# Reading the interface of a minibinder for a DUF4383 protein

The starting design is a 65-residue minibinder that lays two helices against a DUF4383 domain-containing protein from the Terrabacteria group. All structures and outcomes here come from models, and none has been tested experimentally.

Target: MHLPGSEQTARRFALLNVLIGITGFTGPAVTGNRDGVVNIRTGKLFGVFGMNWAHASLHLGFGLLGLTRFARPPTRYMRLTAGLFGALTAAYAWMFRGRPGVHMMMGMAVNRPANLVHLTWAALGLLYGLRRTDRIGAGRAAAGRSLRDAAG

Starting binder: MIRRLIRAWLRILLPAAKEELEYDEQQREYLKHHPDDQEEYEYVTQTVPGAKKFISFMESIFRAL

On binder helix 1, Trp9, Ile12 and Leu13 gather around target Leu116. Binder Glu19 and Glu20 form salt bridges with target Arg112, and Asp24 forms one with target Lys44. On helix 2, Tyr43, Thr47 and Phe54 cover target loops and strands. Each mutant carries script-chosen binder substitutions and is compared with the incumbent, the best design so far.

## Where the two helices meet the target

The predicted outcome of p.Tyr23Gln, p.Tyr43Leu and p.Ala51Gly together is a loss of target engagement. In the incumbent, Tyr23 rests on target Pro100 and Gly101, Tyr43 lies against target Gly32 and Gly43, and Ala51 grazes target Phe46, Gly47 and Val48. The mutant cannot be placed reliably, so no single substitution can be blamed.

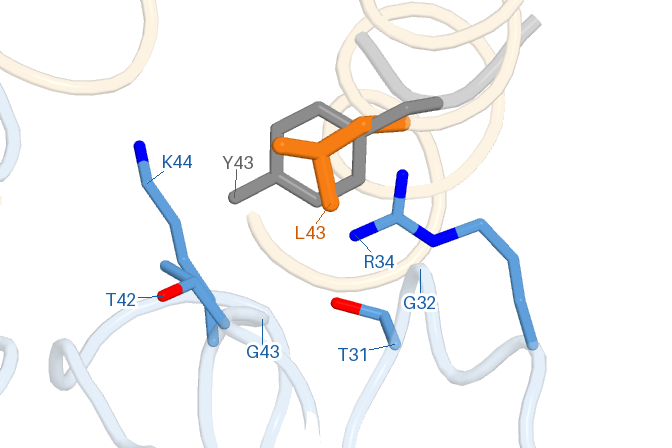
Binder p.Tyr43Leu near target Gly32 and Gly43, with the old side chain gray, the new one orange and target residues blue. The close-ups each come from a single predicted structure, whose polar contacts are dashed; the text counts only contacts that most of the models share.

In the computational screen, p.Ala16Leu is predicted to strengthen binding. Alanine only brushes target Pro113, whereas leucine reaches target Arg112 and Leu116. The longer nonpolar side chain probably fills space beside this target helix. The mutant becomes the incumbent.

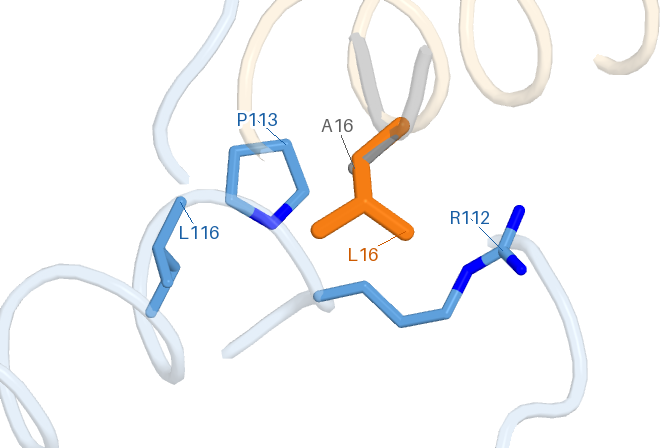
Binder p.Ala16Leu with target Arg112, Pro113 and Leu116.

Relative to the incumbent, combining p.Leu13Phe and p.Tyr43Leu makes the modelled interaction stronger. Leu13 touches target Pro113 and Leu116 in the incumbent; phenylalanine keeps Leu116 and trades Pro113 for target Val48 and Phe49, a hydrophobic surface that plausibly suits a broad ring. Binder Leu43 keeps target Gly32 but gives up Gly43. Their contributions cannot be separated, and both are carried forward.

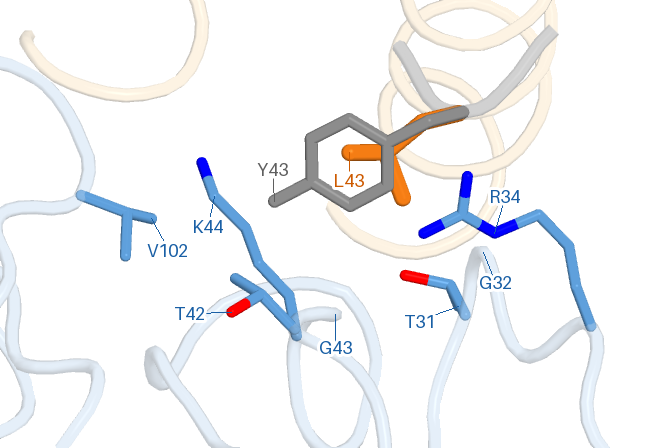
Binder p.Tyr43Leu with target Gly32, Gly43 and neighbouring residues.

## Helix 1 and its surroundings

The predicted interaction between the target and the p.Ile12Val, p.Glu20Pro, p.Tyr23Phe mutant suffers greatly. Val12 still meets target Leu116. Pro20 touches target Val48 and Pro113, but loses the glutamate's salt bridge to Arg112, hydrogen bond to the Gly101 backbone and packing against Pro100. Binder Phe23 lifts away from the target. Proline also lacks the backbone NH that a helix needs, making it a natural suspect.

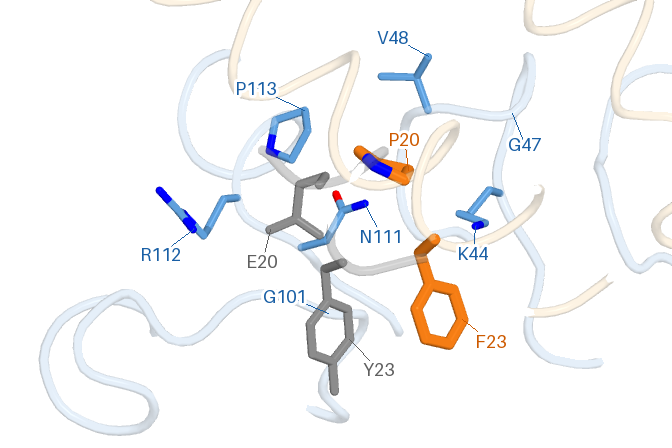
Binder p.Glu20Pro and p.Tyr23Phe with target Val48, Gly101, Arg112 and Pro113.

For p.Tyr23Phe alone, the computed outcome is essentially no change in engagement. Phenylalanine covers target Pro100 and Gly101 just as tyrosine does, suggesting that the hydroxyl adds little. The incumbent stays.

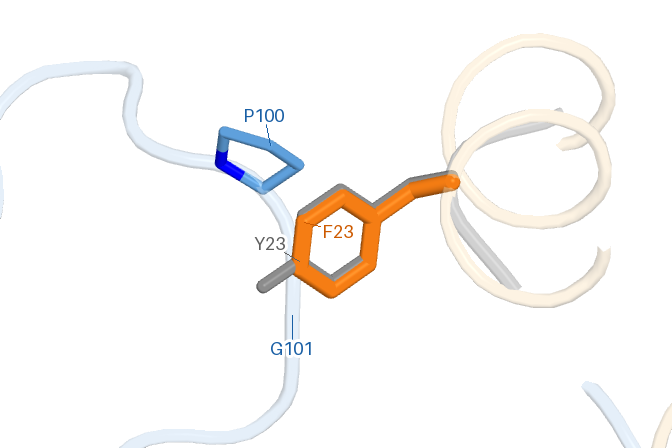
Binder p.Tyr23Phe with target Pro100 and Gly101.

Screened alone, p.Ile12Val is predicted to leave binding about the same. Valine is one carbon smaller but still reaches target Leu116. With both p.Ile12Val and p.Tyr23Phe tolerated singly, the proline at binder position 20 is the likeliest cause of the earlier large loss.

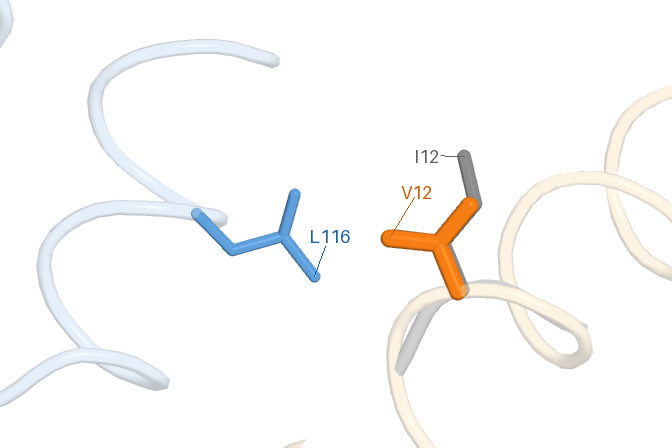
Binder p.Ile12Val beside target Leu116.

Against the incumbent, p.Ser60Gly makes the modelled interaction neither stronger nor weaker. Neither residue holds a lasting target contact from this part of helix 2. Glycine tends to destabilize helices, but no such cost is apparent here.

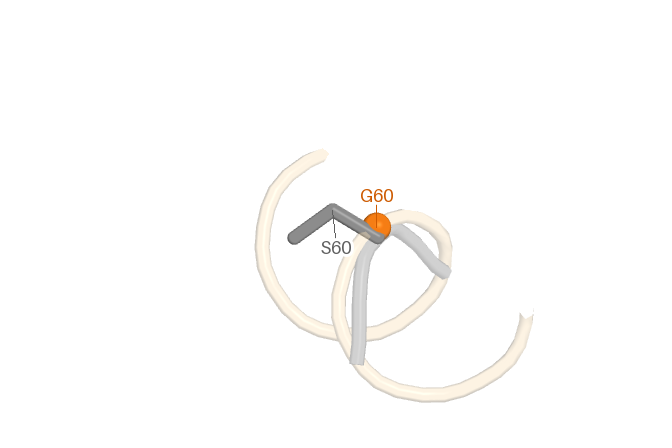
Binder p.Ser60Gly, with no target residue close enough to draw.

The target's computed interaction with the p.Glu20His mutant suffers. Histidine touches target Lys44, Val48 and Pro113, but replaces neither the Arg112 salt bridge nor the Gly101 backbone hydrogen bond. On helix 2, the incumbent's links from binder Glu39 to target Arg34 and from binder Gln46 to target Gly32 also disappear. Extra packing seems a poor substitute for a well-placed carboxylate.

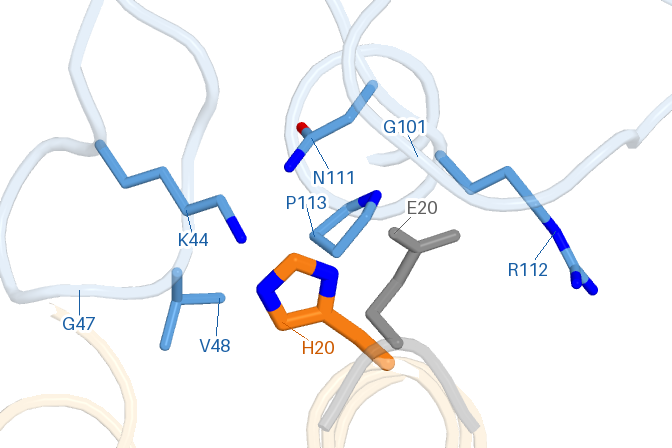
Binder p.Glu20His with target Lys44, Val48, Gly101, Arg112 and Pro113.

The predicted outcome of p.Ile12Thr is no appreciable change in engagement. Threonine shares isoleucine's branched shape and still contacts target Leu116, so this position appears to accept some polarity.

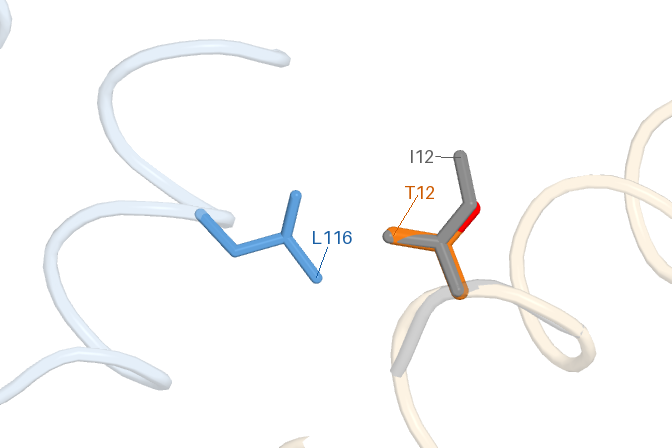
Binder p.Ile12Thr beside target Leu116.

In the screen, p.Trp9His, p.Leu16Lys and p.Glu19Asp together are predicted to weaken binding sharply. No dependable bound arrangement emerges. The incumbent's Trp9 lies on target Leu116 and hydrogen-bonds to Thr120, its Leu16 spans target Arg112, Pro113 and Leu116, and its Glu19 pairs with target Arg112. A smaller ring, a positive charge beside arginine and a shorter acid could each contribute.

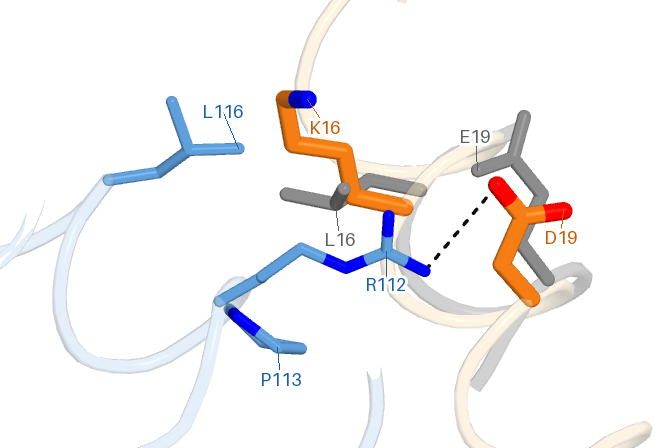
Binder p.Leu16Lys and p.Glu19Asp with target Arg112, Pro113 and Leu116.

Compared with the incumbent, p.Glu20Arg makes the predicted interaction much weaker, with no trustworthy placement on the target. A long positive side chain replaces the acid that pairs with target Arg112, so repulsion and crowding are plausible. Proline, histidine and arginine all lack the carboxylate, which points to its importance here.

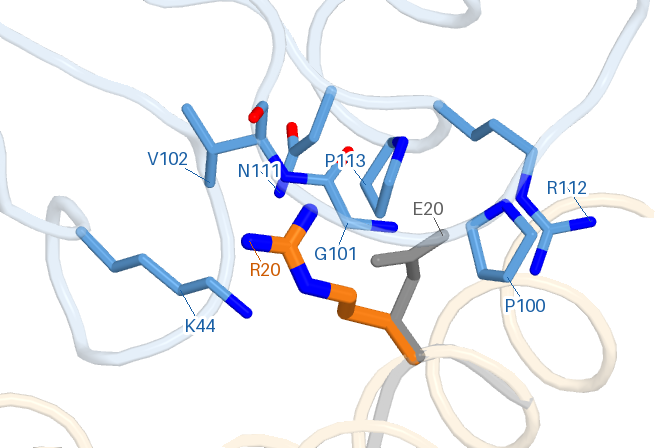
Binder p.Glu20Arg laid onto the incumbent's pose, near target Lys44, Gly101 and Arg112.

## The target's strands and the Arg112 helix

The modelled interaction of the target with the p.Glu19Trp, p.Phe54Trp mutant suffers heavily. Trp19 leans on target Arg112 but cannot form the former salt bridge. Phe54 spans target Phe46, Val48 and Phe49, whereas the bulkier Trp54 keeps only Phe46. Binder Glu42 takes over target Arg34 from Glu39, hinting that helix 2 shifts. Either substitution could be responsible.

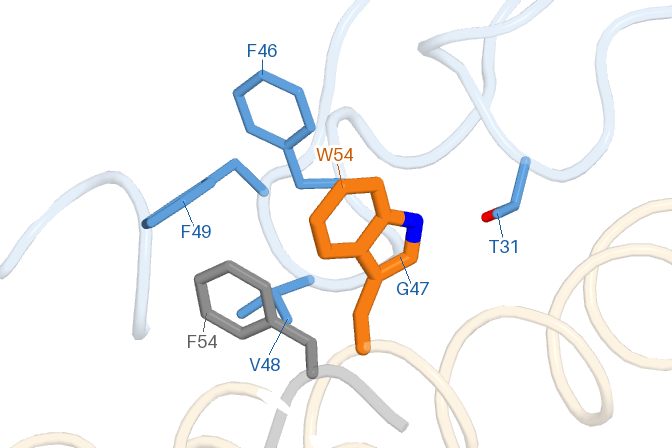
Binder p.Phe54Trp with target Phe46, Val48 and Phe49.

The computed outcome of p.Leu16Asp, p.Arg28Gln and p.Gly50Ala together is roughly unchanged engagement. Asp16 gives up leucine's contacts with target Pro113 and Leu116 but gains a salt bridge to Arg112. Binder position 28 stays clear of the target, and position 50 still only skims target Thr31, Phe46 and Gly47. Charge pairing may offset the lost packing, although the aspartate is not tested alone.

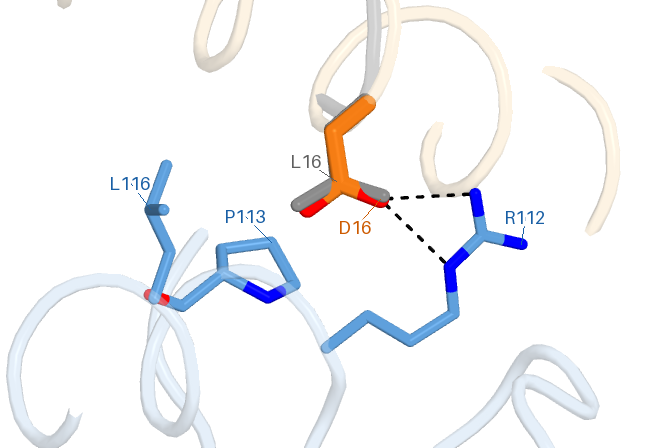
Binder p.Leu16Asp with target Arg112, Pro113 and Leu116.

In the screen, the combination of p.Leu43Phe, p.Ala51Met and p.Phe54Ile is predicted to weaken binding greatly. Phe43 extends beyond target Gly32 to Thr42, Gly43, Lys44 and Val102, and Met51 presses on target Val48, which alanine only grazes. However, binder Ile54 loses target Phe49, Leu16 loses target Leu116, and Glu42 again takes target Arg34 from Glu39. Added bulk may displace the helices, or the missing ring at position 54 may be the cost.

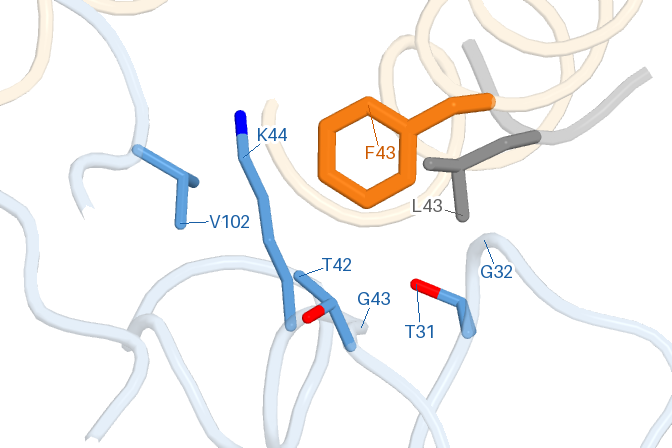
Binder p.Leu43Phe with target Gly32, Thr42, Gly43, Lys44 and Val102.

Relative to the incumbent, p.Met1Ile, p.Ile12Met and p.Ala17Phe make the modelled interaction far weaker. Binder position 1 loses its contact with the target's own Met1, and Met12 lets go of target Leu116. Where Ala17 only brushes target Val48 and Pro113, Phe17 settles onto both, plus Phe49 and Leu116. Meanwhile binder Phe13 loses target Val48 and Phe49, and Leu16 loses target Leu116. The new ring seems to compete with its neighbours, though its effect is not isolated.

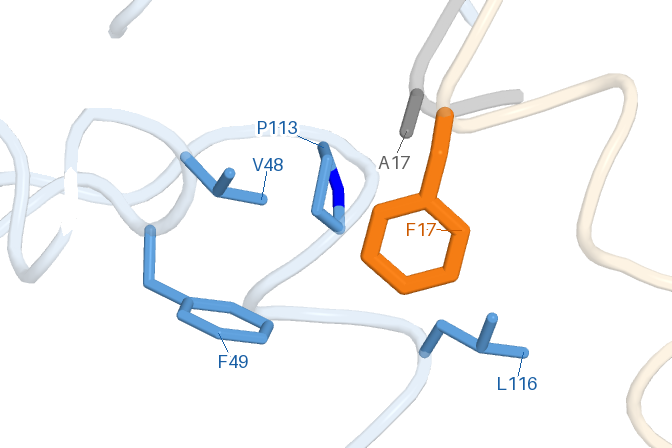
Binder p.Ala17Phe with target Val48, Phe49, Pro113 and Leu116.

## Around target Leu116 and the flanking loops

The predicted interaction between the target and the p.Ile12Val, p.Phe62Tyr mutant is essentially unaffected. Val12 keeps target Leu116, and neither ring at binder position 62 engages the target. Binder Trp9 adds packing against target Thr120, without evident benefit.

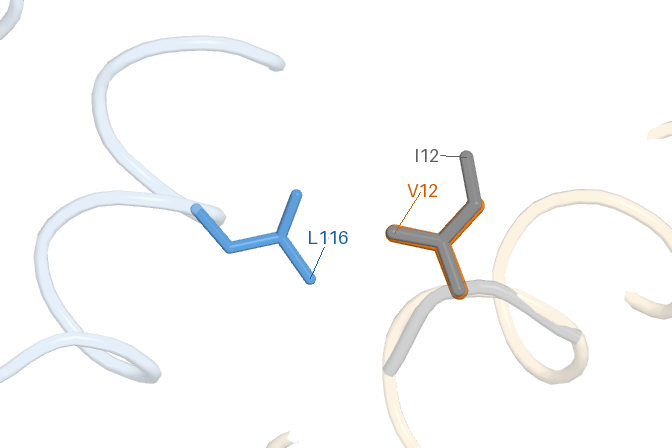
Binder p.Ile12Val next to target Leu116.

For p.Phe13Val, p.Leu16Tyr and p.Asp24Phe together, the computed outcome is a large loss of engagement. The model finds no convincing way to seat this mutant. Valine may be too short to span target Val48, Phe49 and Leu116, tyrosine may crowd target Arg112 and Pro113, and phenylalanine cannot form the salt bridge to target Lys44. These explanations cannot be told apart.

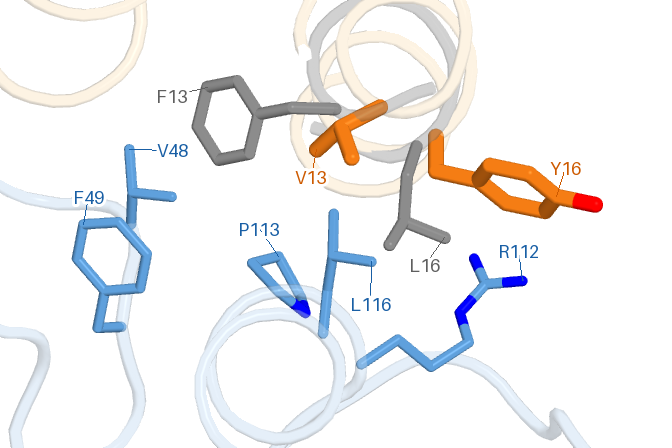
Binder p.Phe13Val and p.Leu16Tyr laid onto the incumbent's pose, near target Val48, Phe49, Arg112, Pro113 and Leu116.

In the screen, p.Lys18Arg, p.Tyr23Phe and p.Gly50Ala together are predicted to strengthen binding. The contacts do not explain this: binder position 18 stays off the target, Phe23 keeps target Pro100 and Gly101, and Ala50 remains at the fringe of target Thr31, Phe46 and Gly47. Alanine may steady helix 2, but it also appears in an earlier neutral mutant, and p.Tyr23Phe alone is neutral. All three substitutions enter the incumbent, with the credit unassigned.

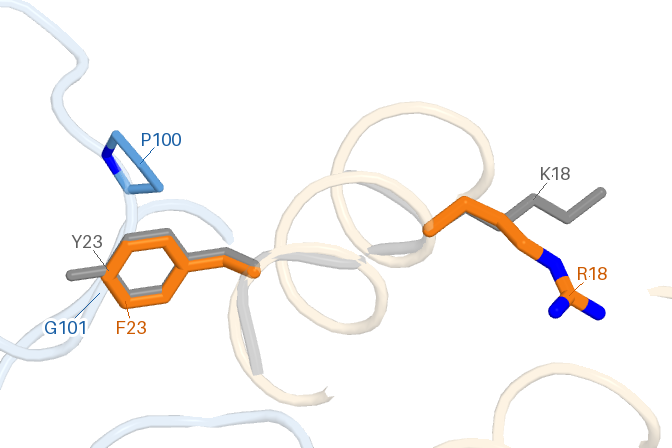
Binder p.Tyr23Phe and p.Lys18Arg, with target Pro100 and Gly101.

Against this new incumbent, p.Ile12Val makes the predicted interaction neither stronger nor weaker. The contact with target Leu116 again survives the shortening, and isoleucine is retained.

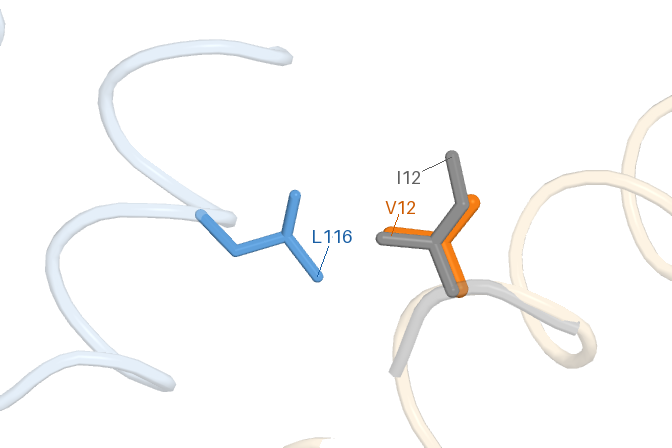
Binder p.Ile12Val alongside target Leu116.

## What the target wants from a binder

The best design overall carries p.Leu13Phe, p.Ala16Leu, p.Lys18Arg, p.Tyr23Phe, p.Tyr43Leu and p.Gly50Ala. It is predicted to bind far better than the starting design, through a confidently modelled interface.

Final binder: MIRRLIRAWLRIFLPLAREELEFDEQQREYLKHHPDDQEEYELVTQTVPAAKKFISFMESIFRAL

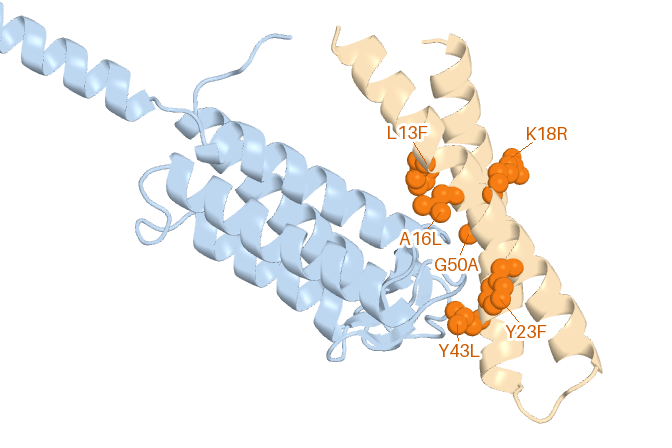
The final complex, with the target pale blue, the binder pale orange and side chains that differ from the start shown as orange spheres.

The predictions favor hydrophobic coverage of target Phe46, Val48, Phe49, Pro113 and Leu116, supplied by binder Trp9, Phe13, Leu16 and Phe54. Of these, only Leu16 has an individually isolated benefit. Binder position 12 accepts isoleucine, valine or threonine, and position 23 accepts phenylalanine or tyrosine over target Pro100 and Gly101.

They also favor acids facing the target's basic residues. The clearest case is binder Glu20, which engages target Arg112 and the Gly101 backbone. The best design also keeps binder Glu19 against target Arg112, Asp24 against target Lys44 and Glu39 against target Arg34, while binder Gln46 and Thr47 hydrogen-bond to target Gly32 and Thr31, respectively.

The models argue against replacing binder Glu20, particularly with proline or arginine. With less certainty, since the evidence comes from combined substitutions, they disfavor lysine or tyrosine at binder position 16, replacing Phe54, and adding bulk at positions 17 and 51, where new contacts coincide with the loss of established ones.